The target is a bacteriocin immunity protein from Listeria (possibly a single domain of it), and the binder is a nanobody. Both are numbered sequentially along the chains shown, so these aren't standard antibody numbers.

Target sequence: MNEKETKIFHYISEAYSDKKIQSNTELAGLLLKYAKMLEEGAEHKLVCVKLSNAISRYLVTHKLQSPEALTKLFDRIQPEAQEYRAEMSVNTWLNIF

Starting nanobody: QVQLVESGGGLVQAGGSLRLSCAASGYSLDDYNTGWFRQAPGKEREGVAAMFATSGVTLYADSVKGRFTISRDKGKNTVYLQMDSLKPEDTATYYCAASDIRRGGFNWDHWGQGTQVTVSS

Structure prediction before any mutation:
């Protein structure tokens, strides 16, 4: 893994180690899935987008309640997720023209 | 002290629109996540929309996605909920709430008094 992928993996690993996350099978499984995705070579910005979407789904289906570690992770992945979304918008535009 | 005051509720016909305001005082919108919640009689309070202070990312319940839009005006220290294509099912008391980003989590420690939204058929 490169420097950026290692940083994102560390963010996920820190959240995964949290007691409230560990005691929540849904959240622990969610984070483990995306950590494995990075280890298997998925592009880190794409993982950030997918993880952002998964956390968003969790929050809206759980009365917008969140352990601190999950919200911290969510904020930490947003720069990469937003960059990926911007890149995809530009690429779509260029492909049309 | 942290205070939130909702306004903009009322009676509206199905298909209509309302804009709710949440005027915040005692804190900056940069320091608190904001959520909109609603509670209909006999039902549990549910999350409707939220905005992350740091990233500006917005979240919406599936039941309102595409119809409701959360936004903010930092200059007025106010968060809005634009509600379009209203349905009778949207009838509820609407609350804004704030969660201090420095404490982490979505812990919603501060609540407004609520504003009634009633959508007639």
């Amino acid at each position: 893994m490169n420097e950026k992928e290692t940083k994102i993996f560390h963010y996920i690993s820190e959240a995964y180690s949290d007691k409230k996350i560990q005691s929540n099978t849904e959240l622990a499984g969610l984070l483990l899935k995306y950590a494995k995705m990075l280890e298997e070579g998925a592009e880190h910005k794409l993982v950030c987008v997918k993880l952002s979407n998964a956390i968003s789904r969790y929050l809206v289906t759980h009365k917008l309640q969140s352990p601190e570690a999950l919200t911290k992770l969510f904020d930490r992945i947003q720069p990469e997720a937003q960059e990926y979304r911007a890149e995809m918008s530009v690429n779509t535009w260029l492909n049309i023209f | 002290q942290v205070q939130l005051v909702e306004s903009g509720g009322g009676l509206v016909q199905a298909g209509g629109s309302l804009r709710l305001s949440c005027a915040a005082s005692g804190y900056s919108l940069d320091d608190y996540n904001t959520g909109w919640f609603r509670q209909a009689p006999g039902k549990e309070r549910e999350g409707v929309a939220a905005m992350f202070a740091t990233s500006g990312v917005t979240l919406y319940a599936d039941s309102v996605k595409g119809r409701f839009t959360i936004s903010r005006d930092k200059g007025k220290n106010t968060v809005y909920l634009q509600m379009d294509s209203l349905k009778p099912e949207d009838t509820a008391t609407y609350y804004c709430a704030a969660s201090d980003i420095r404490r982490g989590g979505f812990n919603w420690d501060h609540w407004g008094q609520g504003t009634q939204v009633t959508v007639s058929s």

Everything said here about structure or binding comes from computational prediction, not from measurement.

The first round combined L59M, G105P and F106S. In the working design, which was simply the start, the binder's Leu59 in CDR2 packed against the target's Ser56 and Leu59. In CDR3, Gly105 lightly brushed target residues Ser66, Pro67, Glu68 and Thr71, while Phe106 packed against target Leu59, Leu64, Ser66 and Thr71. In the triple variant, the predicted bond with the target was far weaker than in the working design. The model gave no reliable placement, so there are no new contacts to read. Swapping a large greasy Phe for a small polar Ser probably hurt, but three changes at once can't be separated.

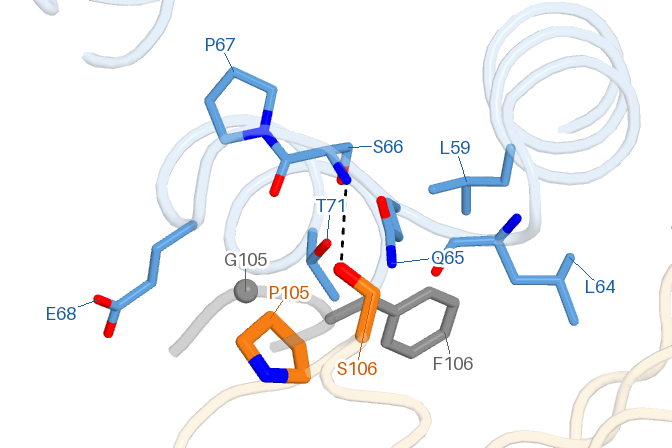
Close-up of G105P and F106S, with the old side chains in gray, the new ones in orange, and target residues Leu59, Leu64, Gln65, Ser66, Pro67, Glu68 and Thr71 in blue. Here and below, any dashes link polar atoms that lie close in one sampled model; the text goes by what most predictions agree on, which may be fewer bonds.

Next came N33A, in CDR1. Asn33 had no steady contact with the target. The outcome of N33A was a prediction of strong destabilization of the complex, and the start stayed the working design. No dependable pose came back either. Contacts don't explain this one; Asn33 may matter to the nanobody's own loops, since Ala loses its polar side chain.

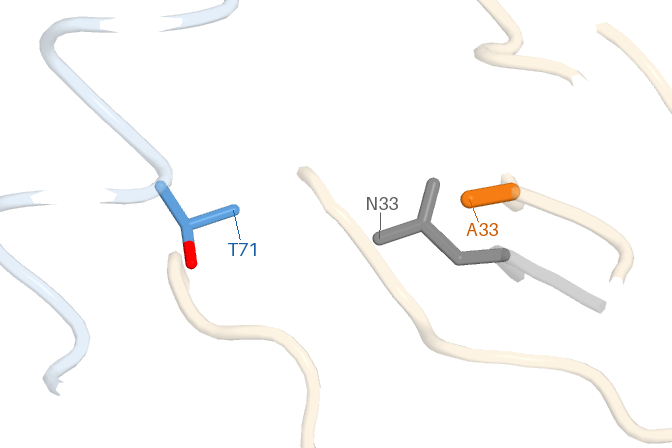
Close-up of N33A near the target's Thr71.

V57A trimmed a CDR2 side chain that packed on Phe74 and Gln78, both on a target helix. The variant was scored against the working design, and its predicted binding was judged better, so V57A was carried forward. Ala57 still packed on the same two residues, and the neighboring binder residues Thr54 and Ser55 each picked up a hydrogen bond to the target's Asp75. Those polar contacts to an acidic residue may account for the gain.

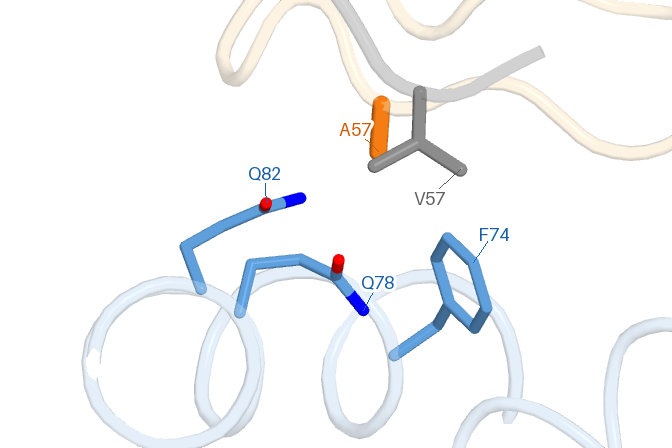
Close-up of V57A, with the target's Phe74, Gln78 and Gln82.

G105A added just a methyl group in CDR3. Gly105 had been making a backbone hydrogen bond to the target's Thr71. Predicted binding by the G105A variant trailed that of the working design, which therefore kept its Gly. The new residue's position wasn't predicted with confidence. Even a small side chain may be unwelcome here, as glycine is the most flexible and least bulky option.

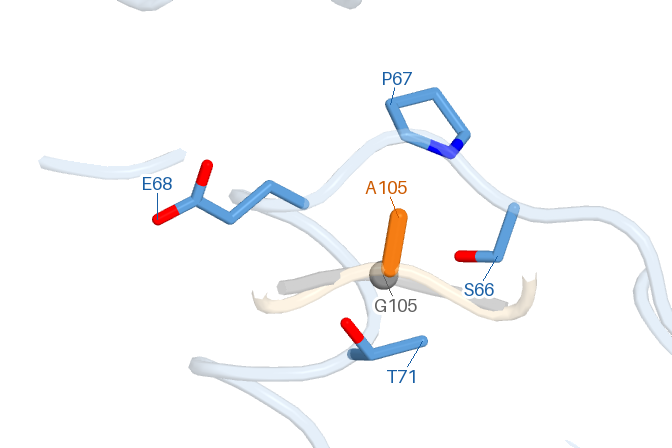
Close-up of G105A, with the target's Ser66, Pro67, Glu68 and Thr71.

L59F went back to the CDR2 leucine, which was still packing on the target's Ser56 and Leu59. In the L59F variant, the predicted bond with the target was far weaker than in the working design, so Leu59 stayed. The pose was too uncertain to say what Phe59 would touch. Phe is just as greasy but bulkier, so size is the likelier problem.

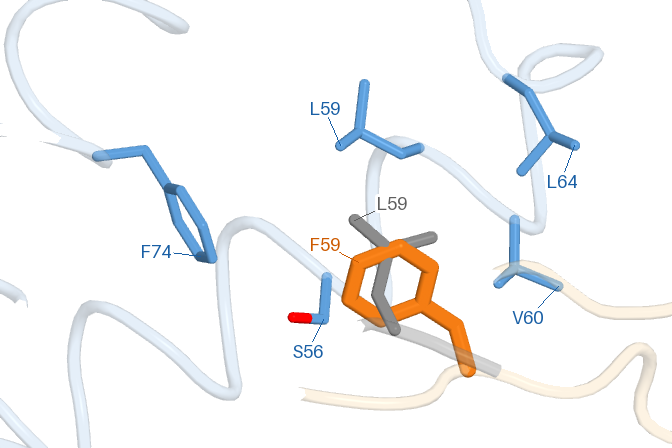
Close-up of L59F, with the target's Ser56, Leu59, Val60, Leu64 and Phe74.

Another round changed three CDR2 positions together: F52A, A57S and L59G. Phe52 had packed on the target's Thr71, Phe74 and Asp75, Ala57 on Phe74 and Gln78, and Leu59 on Ser56 and Leu59. The combination was predicted to destabilize the complex strongly, and none of it was kept. With no trustworthy pose, the new contacts are unknown. The loss of two large hydrophobic side chains is a plausible cause, though the round doesn't say which substitution did the most harm.

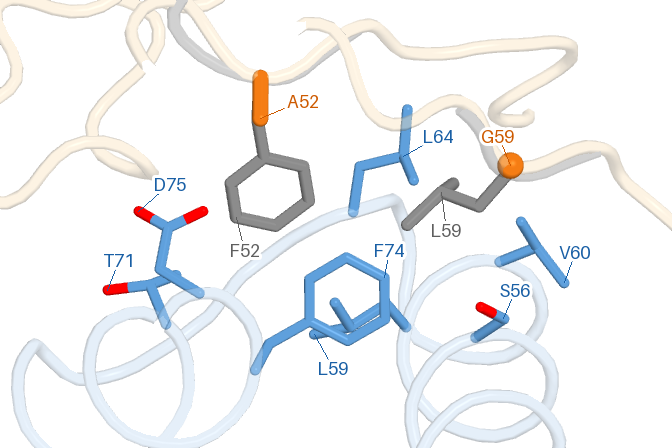
Close-up of F52A and L59G, with the variant laid onto the earlier design's pose and the target's Ser56, Leu59, Val60, Leu64, Thr71, Phe74 and Asp75 drawn.

The next set was T34S in CDR1, T54R in CDR2 and F106M in CDR3. Thr34 had no steady target contact, and Thr54 hydrogen-bonded to the target's Asp75. Phe106 packed on Leu59, Leu64, Gln65, Ser66 and Thr71, with a backbone-to-backbone hydrogen bond to Ser66. Scored against the working design, the variant's predicted binding was judged about equivalent, and the working design was left alone. Ser34 still touched nothing steadily, and Arg54 made only slight contact with Asp75. Met106 kept the Ser66 backbone bond and packed on Leu64 and Ser66. Phe52 no longer packed on Asp75, and Gly105 lost its bond to Thr71. Met is also hydrophobic, which may be why the swap was tolerated.

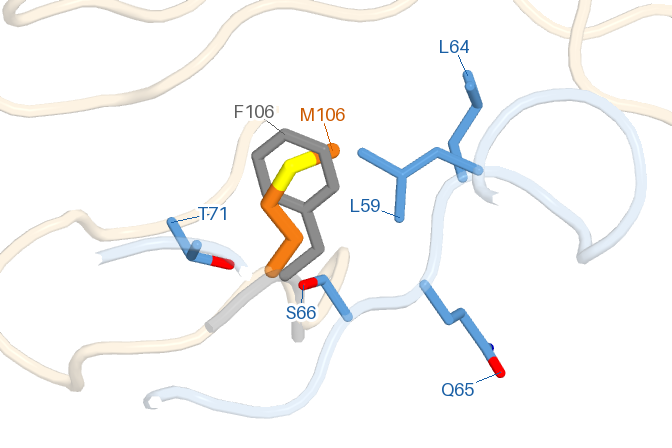
Close-up of F106M, with the target's Leu59, Leu64, Gln65, Ser66 and Thr71.

L59P put a proline where Leu59 packed on the target's Ser56 and Leu59. Predicted binding by the L59P variant trailed far behind that of the working design, and Leu59 was retained. No confident placement emerged. Proline is smaller than Leu and stiffens the backbone, and either could be to blame.

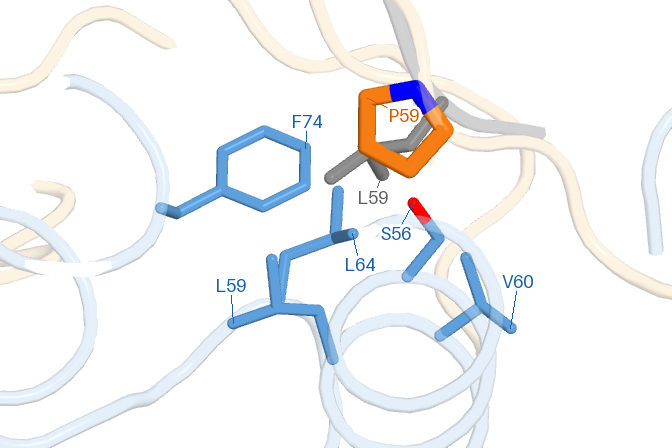
Close-up of L59P, with the target's Ser56, Leu59, Val60, Leu64 and Phe74.

G104S tested the other CDR3 glycine, which only grazed the target's Glu68. In the G104S variant, the predicted bond with the target was far weaker than in the working design, so Gly104 stayed. Ser104 couldn't be placed reliably. So slight a contact doesn't explain so large a drop; the loop may need glycine's flexibility.

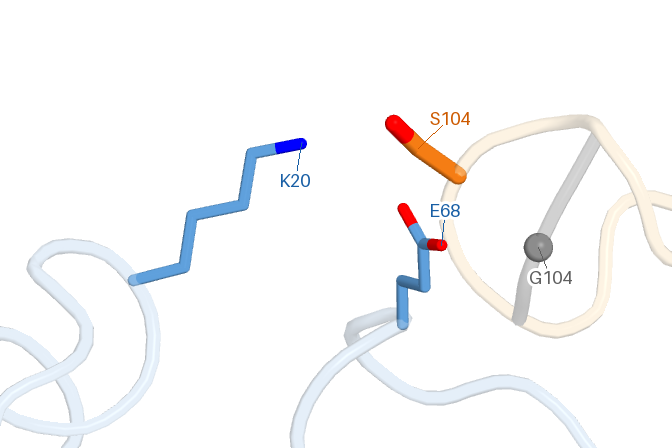
Close-up of G104S, with the target's Lys20 and Glu68.

F106I tried a branched aliphatic in place of Phe106, which had the same packing and Ser66 backbone bond as before. The outcome of F106I was a complex predicted to be about as stable as before, and Phe106 stayed in the working design. Ile106 kept the Ser66 bond and packed on Ser66 and Thr71. Trp108 gained a hydrogen bond to the backbone of the target's Lys63, and Thr54 and Ser55 now packed on Asp75. Against that, Thr54's hydrogen bond to Asp75, Phe52's packing there and Gly105's bond to Thr71 were gone. Like Met, Ile is hydrophobic, which probably kept the position serviceable.

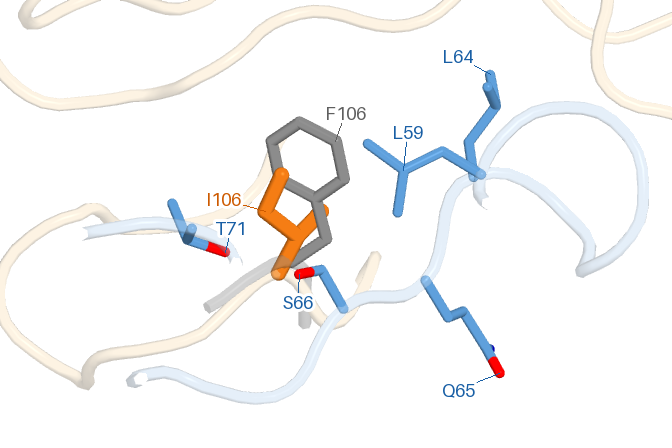
Close-up of F106I, with the target's Leu59, Leu64, Gln65, Ser66 and Thr71.

T54L replaced the CDR2 threonine that hydrogen-bonded to the target's Asp75. The variant was scored against the working design, and its predicted binding was judged worse, so Thr54 stayed. Leu54 had only a faint contact with Asp75, although the binder's Leu59 gained packing on Phe74. A leucine side chain can't hydrogen-bond to an acidic residue, which fits the drop.

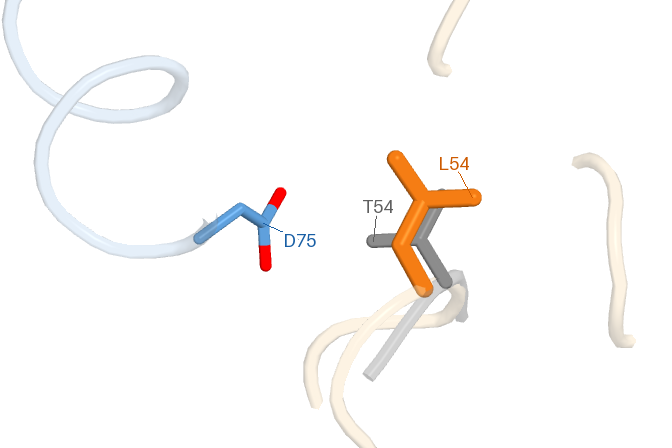
Close-up of T54L, with the target's Asp75.

D109E was a conservative swap near the end of CDR3, where Asp109 made no steady target contact. Predicted binding by the D109E variant surpassed that of the working design, and the substitution was carried forward alongside V57A. Glu109 made no steady contact either. The charge is the same and the side chain slightly longer, but the contacts don't explain the gain.

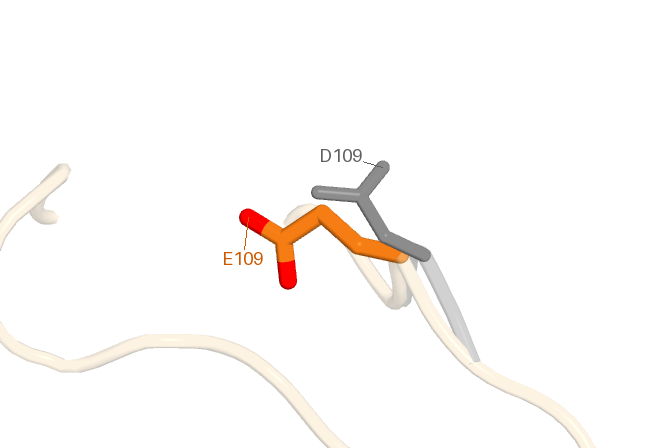
Close-up of D109E, where no target residue is close enough to be drawn.

W108I removed the CDR3 tryptophan, whose side chain hydrogen-bonded to the backbone of the target's Leu64 and also packed on that residue. In the W108I variant, the predicted bond with the target was far weaker than in the working design, so Trp108 stayed. The pose was not dependable. Ile is hydrophobic but can't hydrogen-bond through its side chain, and it is much smaller, so it could replace only part of what Trp did.

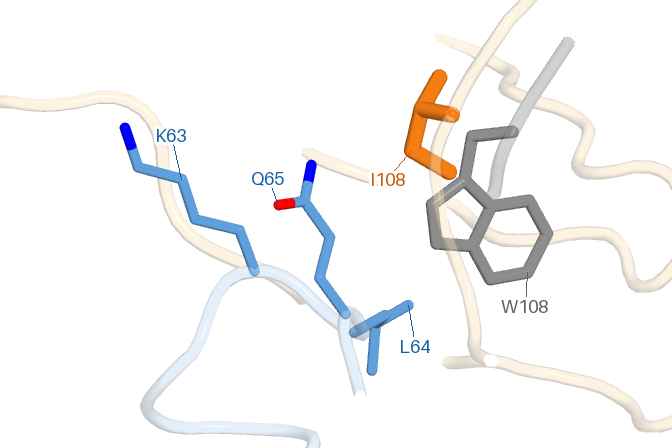
Close-up of W108I, with the target's Lys63, Leu64 and Gln65.

Another triple followed: T54R, A57V and R103H. Thr54 had its hydrogen bond to Asp75, Ala57 packed on Gln78, and Arg103 in CDR3 barely met Glu68. The combination was predicted to destabilize the complex strongly, and nothing was carried forward. There was no reliable pose to inspect. R103H gives up a full positive charge near the acidic Glu68, a possible cost, but the three effects can't be untangled here.

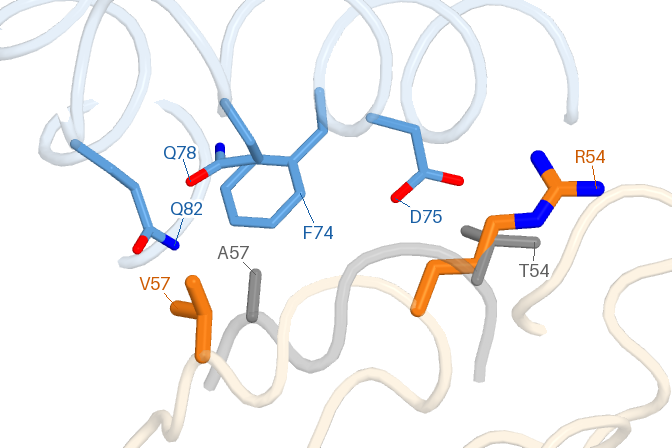
Close-up of T54R and A57V, with the target's Phe74, Asp75, Gln78 and Gln82.

S99G sat at the start of CDR3, where Ser99 had no steady target contact. Scored against the working design, the variant's predicted binding was judged worse, and Ser99 was kept. Gly99 touched nothing steadily, but the loop's contacts shifted. Gly104 gained a backbone hydrogen bond to the target's Thr71 while Gly105 lost its own, and Phe106 lost its packing on Gln65 and its backbone bond to Ser66. Glycine's extra flexibility may have let the loop resettle.

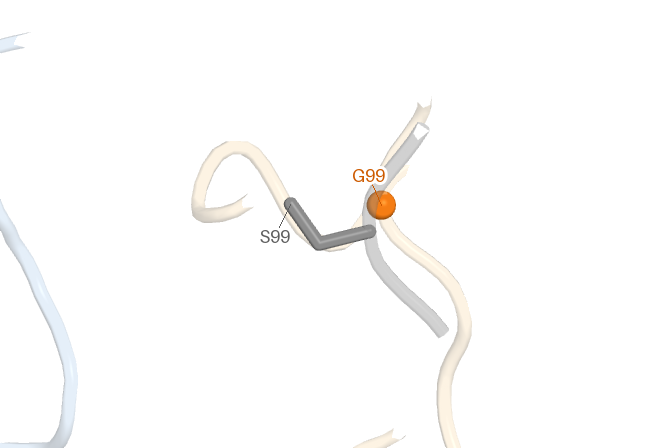
Close-up of S99G, where no target residue is close enough to be drawn.

T54R was then tried alone, again replacing the threonine bonded to Asp75. Predicted binding by the T54R variant trailed that of the working design, so Thr54 stayed. Arg54 only skimmed Asp75. Opposite charges should attract, yet no salt bridge appeared, so losing threonine's hydrogen bond is the likelier reason.

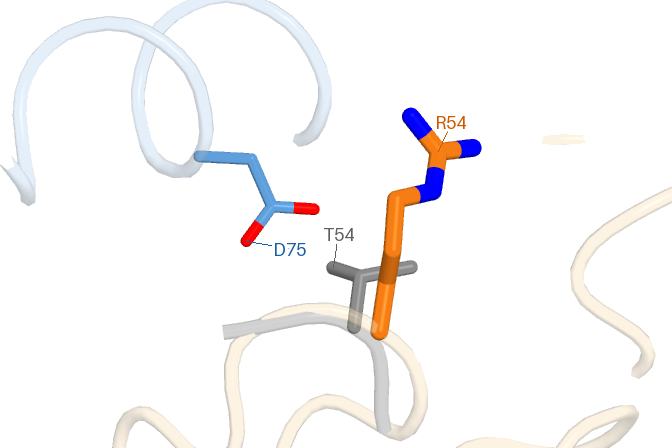
Close-up of T54R, with the target's Asp75.

F106Y changed Phe106 by a single hydroxyl. The old residue packed on Leu59, Leu64, Gln65, Ser66 and Thr71 and held its backbone bond to Ser66. In the F106Y variant, the predicted bond with the target was far weaker than in the working design, and Phe106 remained. Tyr106 had no confident position. A polar hydroxyl may sit badly among these largely hydrophobic contacts.

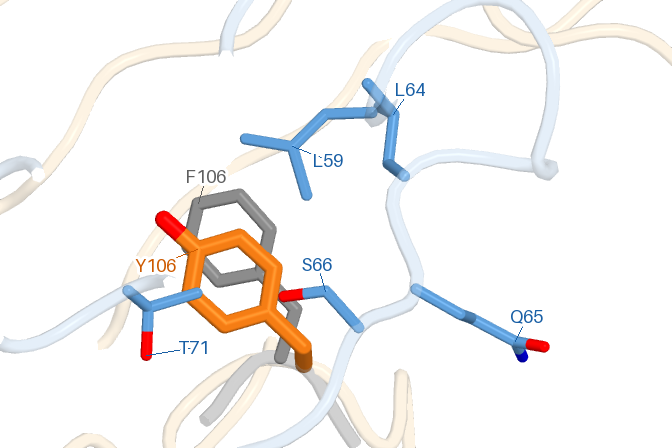
Close-up of F106Y, with the target's Leu59, Leu64, Gln65, Ser66 and Thr71.

A57V, S99G and R103H were then combined. Ala57 packed on Gln78, Ser99 had no steady contact, and Arg103 barely met Glu68. The combination was predicted to stabilize the complex strongly, and all three substitutions were carried forward. Val57 packed on Phe74, Gly99 still touched nothing steadily, and His103 lightly met Glu68 and Lys72. Phe52 gained packing on the target's Leu59, while the backbones of Arg102 and Gly104 bonded to Lys72 and Thr71. The cost was Phe52's packing on Asp75 and the hydrogen bonds from Thr54 and Ser55 to that residue. The new backbone bonds may have more than repaid this. S99G alone had looked worse, so the benefit seems to depend on the combination.

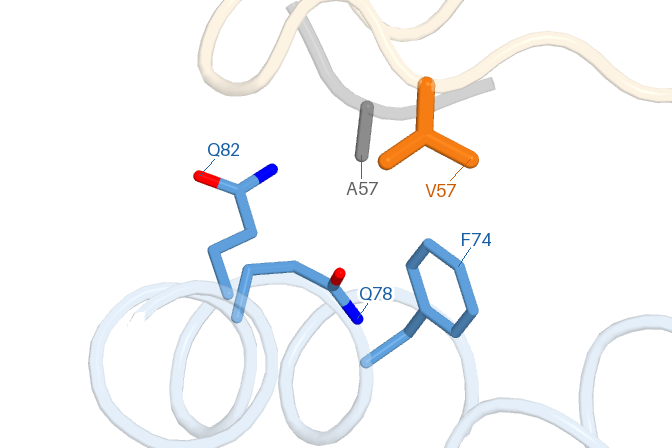
Close-up of A57V, with the target's Phe74, Gln78 and Gln82.

F52L shrank the CDR2 phenylalanine that now packed on the target's Leu59 and Phe74. The variant was scored against the working design, and its predicted binding was judged far worse, so Phe52 stayed. Leu52 packed only on Phe74. Leu59 gained packing on Phe74 and Trp108 on Leu64, but Val57 lost Phe74 and Arg102 lost its backbone bond to Lys72. Leu is smaller and not aromatic, so it probably couldn't cover the same hydrophobic surface.

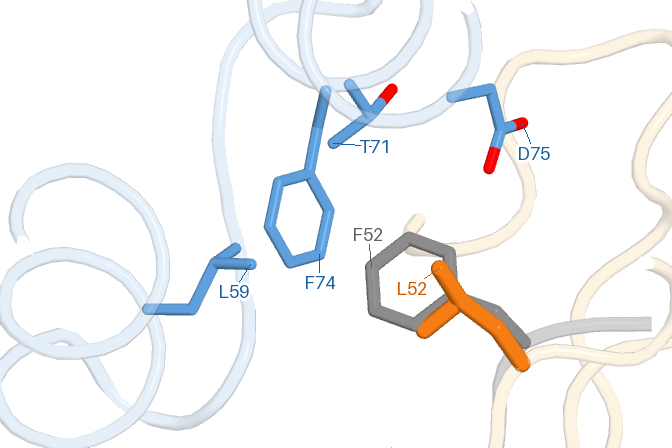
Close-up of F52L, with the target's Leu59, Thr71, Phe74 and Asp75.

The best design overall was therefore the A57V, S99G, R103H combination built on D109E. Position 57 is back to its original Val, so it differs from the start by S99G, R103H and D109E. It is predicted to bind far better than the start, with a confidently modelled interface.

Best design: QVQLVESGGGLVQAGGSLRLSCAASGYSLDDYNTGWFRQAPGKEREGVAAMFATSGVTLYADSVKGRFTISRDKGKNTVYLQMDSLKPEDTATYYCAAGDIRHGGFNWEHWGQGTQVTVSS

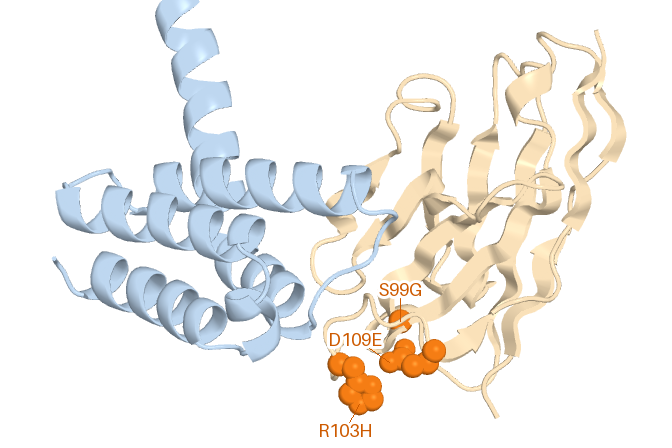
The whole final complex, with the target in pale blue, the binder in pale orange, and the side chains that differ from the start as orange spheres.

What the predictions favor for this target is a hydrophobic core with polar contacts around it. The core sits on target residues Leu59, Leu64, Thr71 and Phe74. Binder position 52 wants a large aromatic: Leu was far worse there. Position 59 wants Leu itself, as Phe and Pro both failed badly alone, and Met and Gly did so in combinations. Position 106 needs a hydrophobic side chain without a hydroxyl: Phe and Ile were about equal, Met was tolerated alongside other changes, and Tyr was far worse. Trp108 pairs packing with a hydrogen bond to the backbone of Leu64, and Ile couldn't stand in for it.

Around that core, Glu44 and Asp62 form salt bridges with the target's Lys63 and Arg57, while Phe37 and Ala50 pack on Leu64. None of these four was varied, so keeping them is sensible rather than proven. Thr54 is best left alone, since Leu and Arg were each worse by themselves. Avoid adding side chains at Gly104 and Gly105, and don't assume Asn33 is free to change because it lacks a steady contact.

Position 57 accepts small hydrophobics, but whether Ala or Val is preferred depends on the rest of the design. S99G and R103H are favored only as part of the winning combination, and the help from D109E remains unexplained.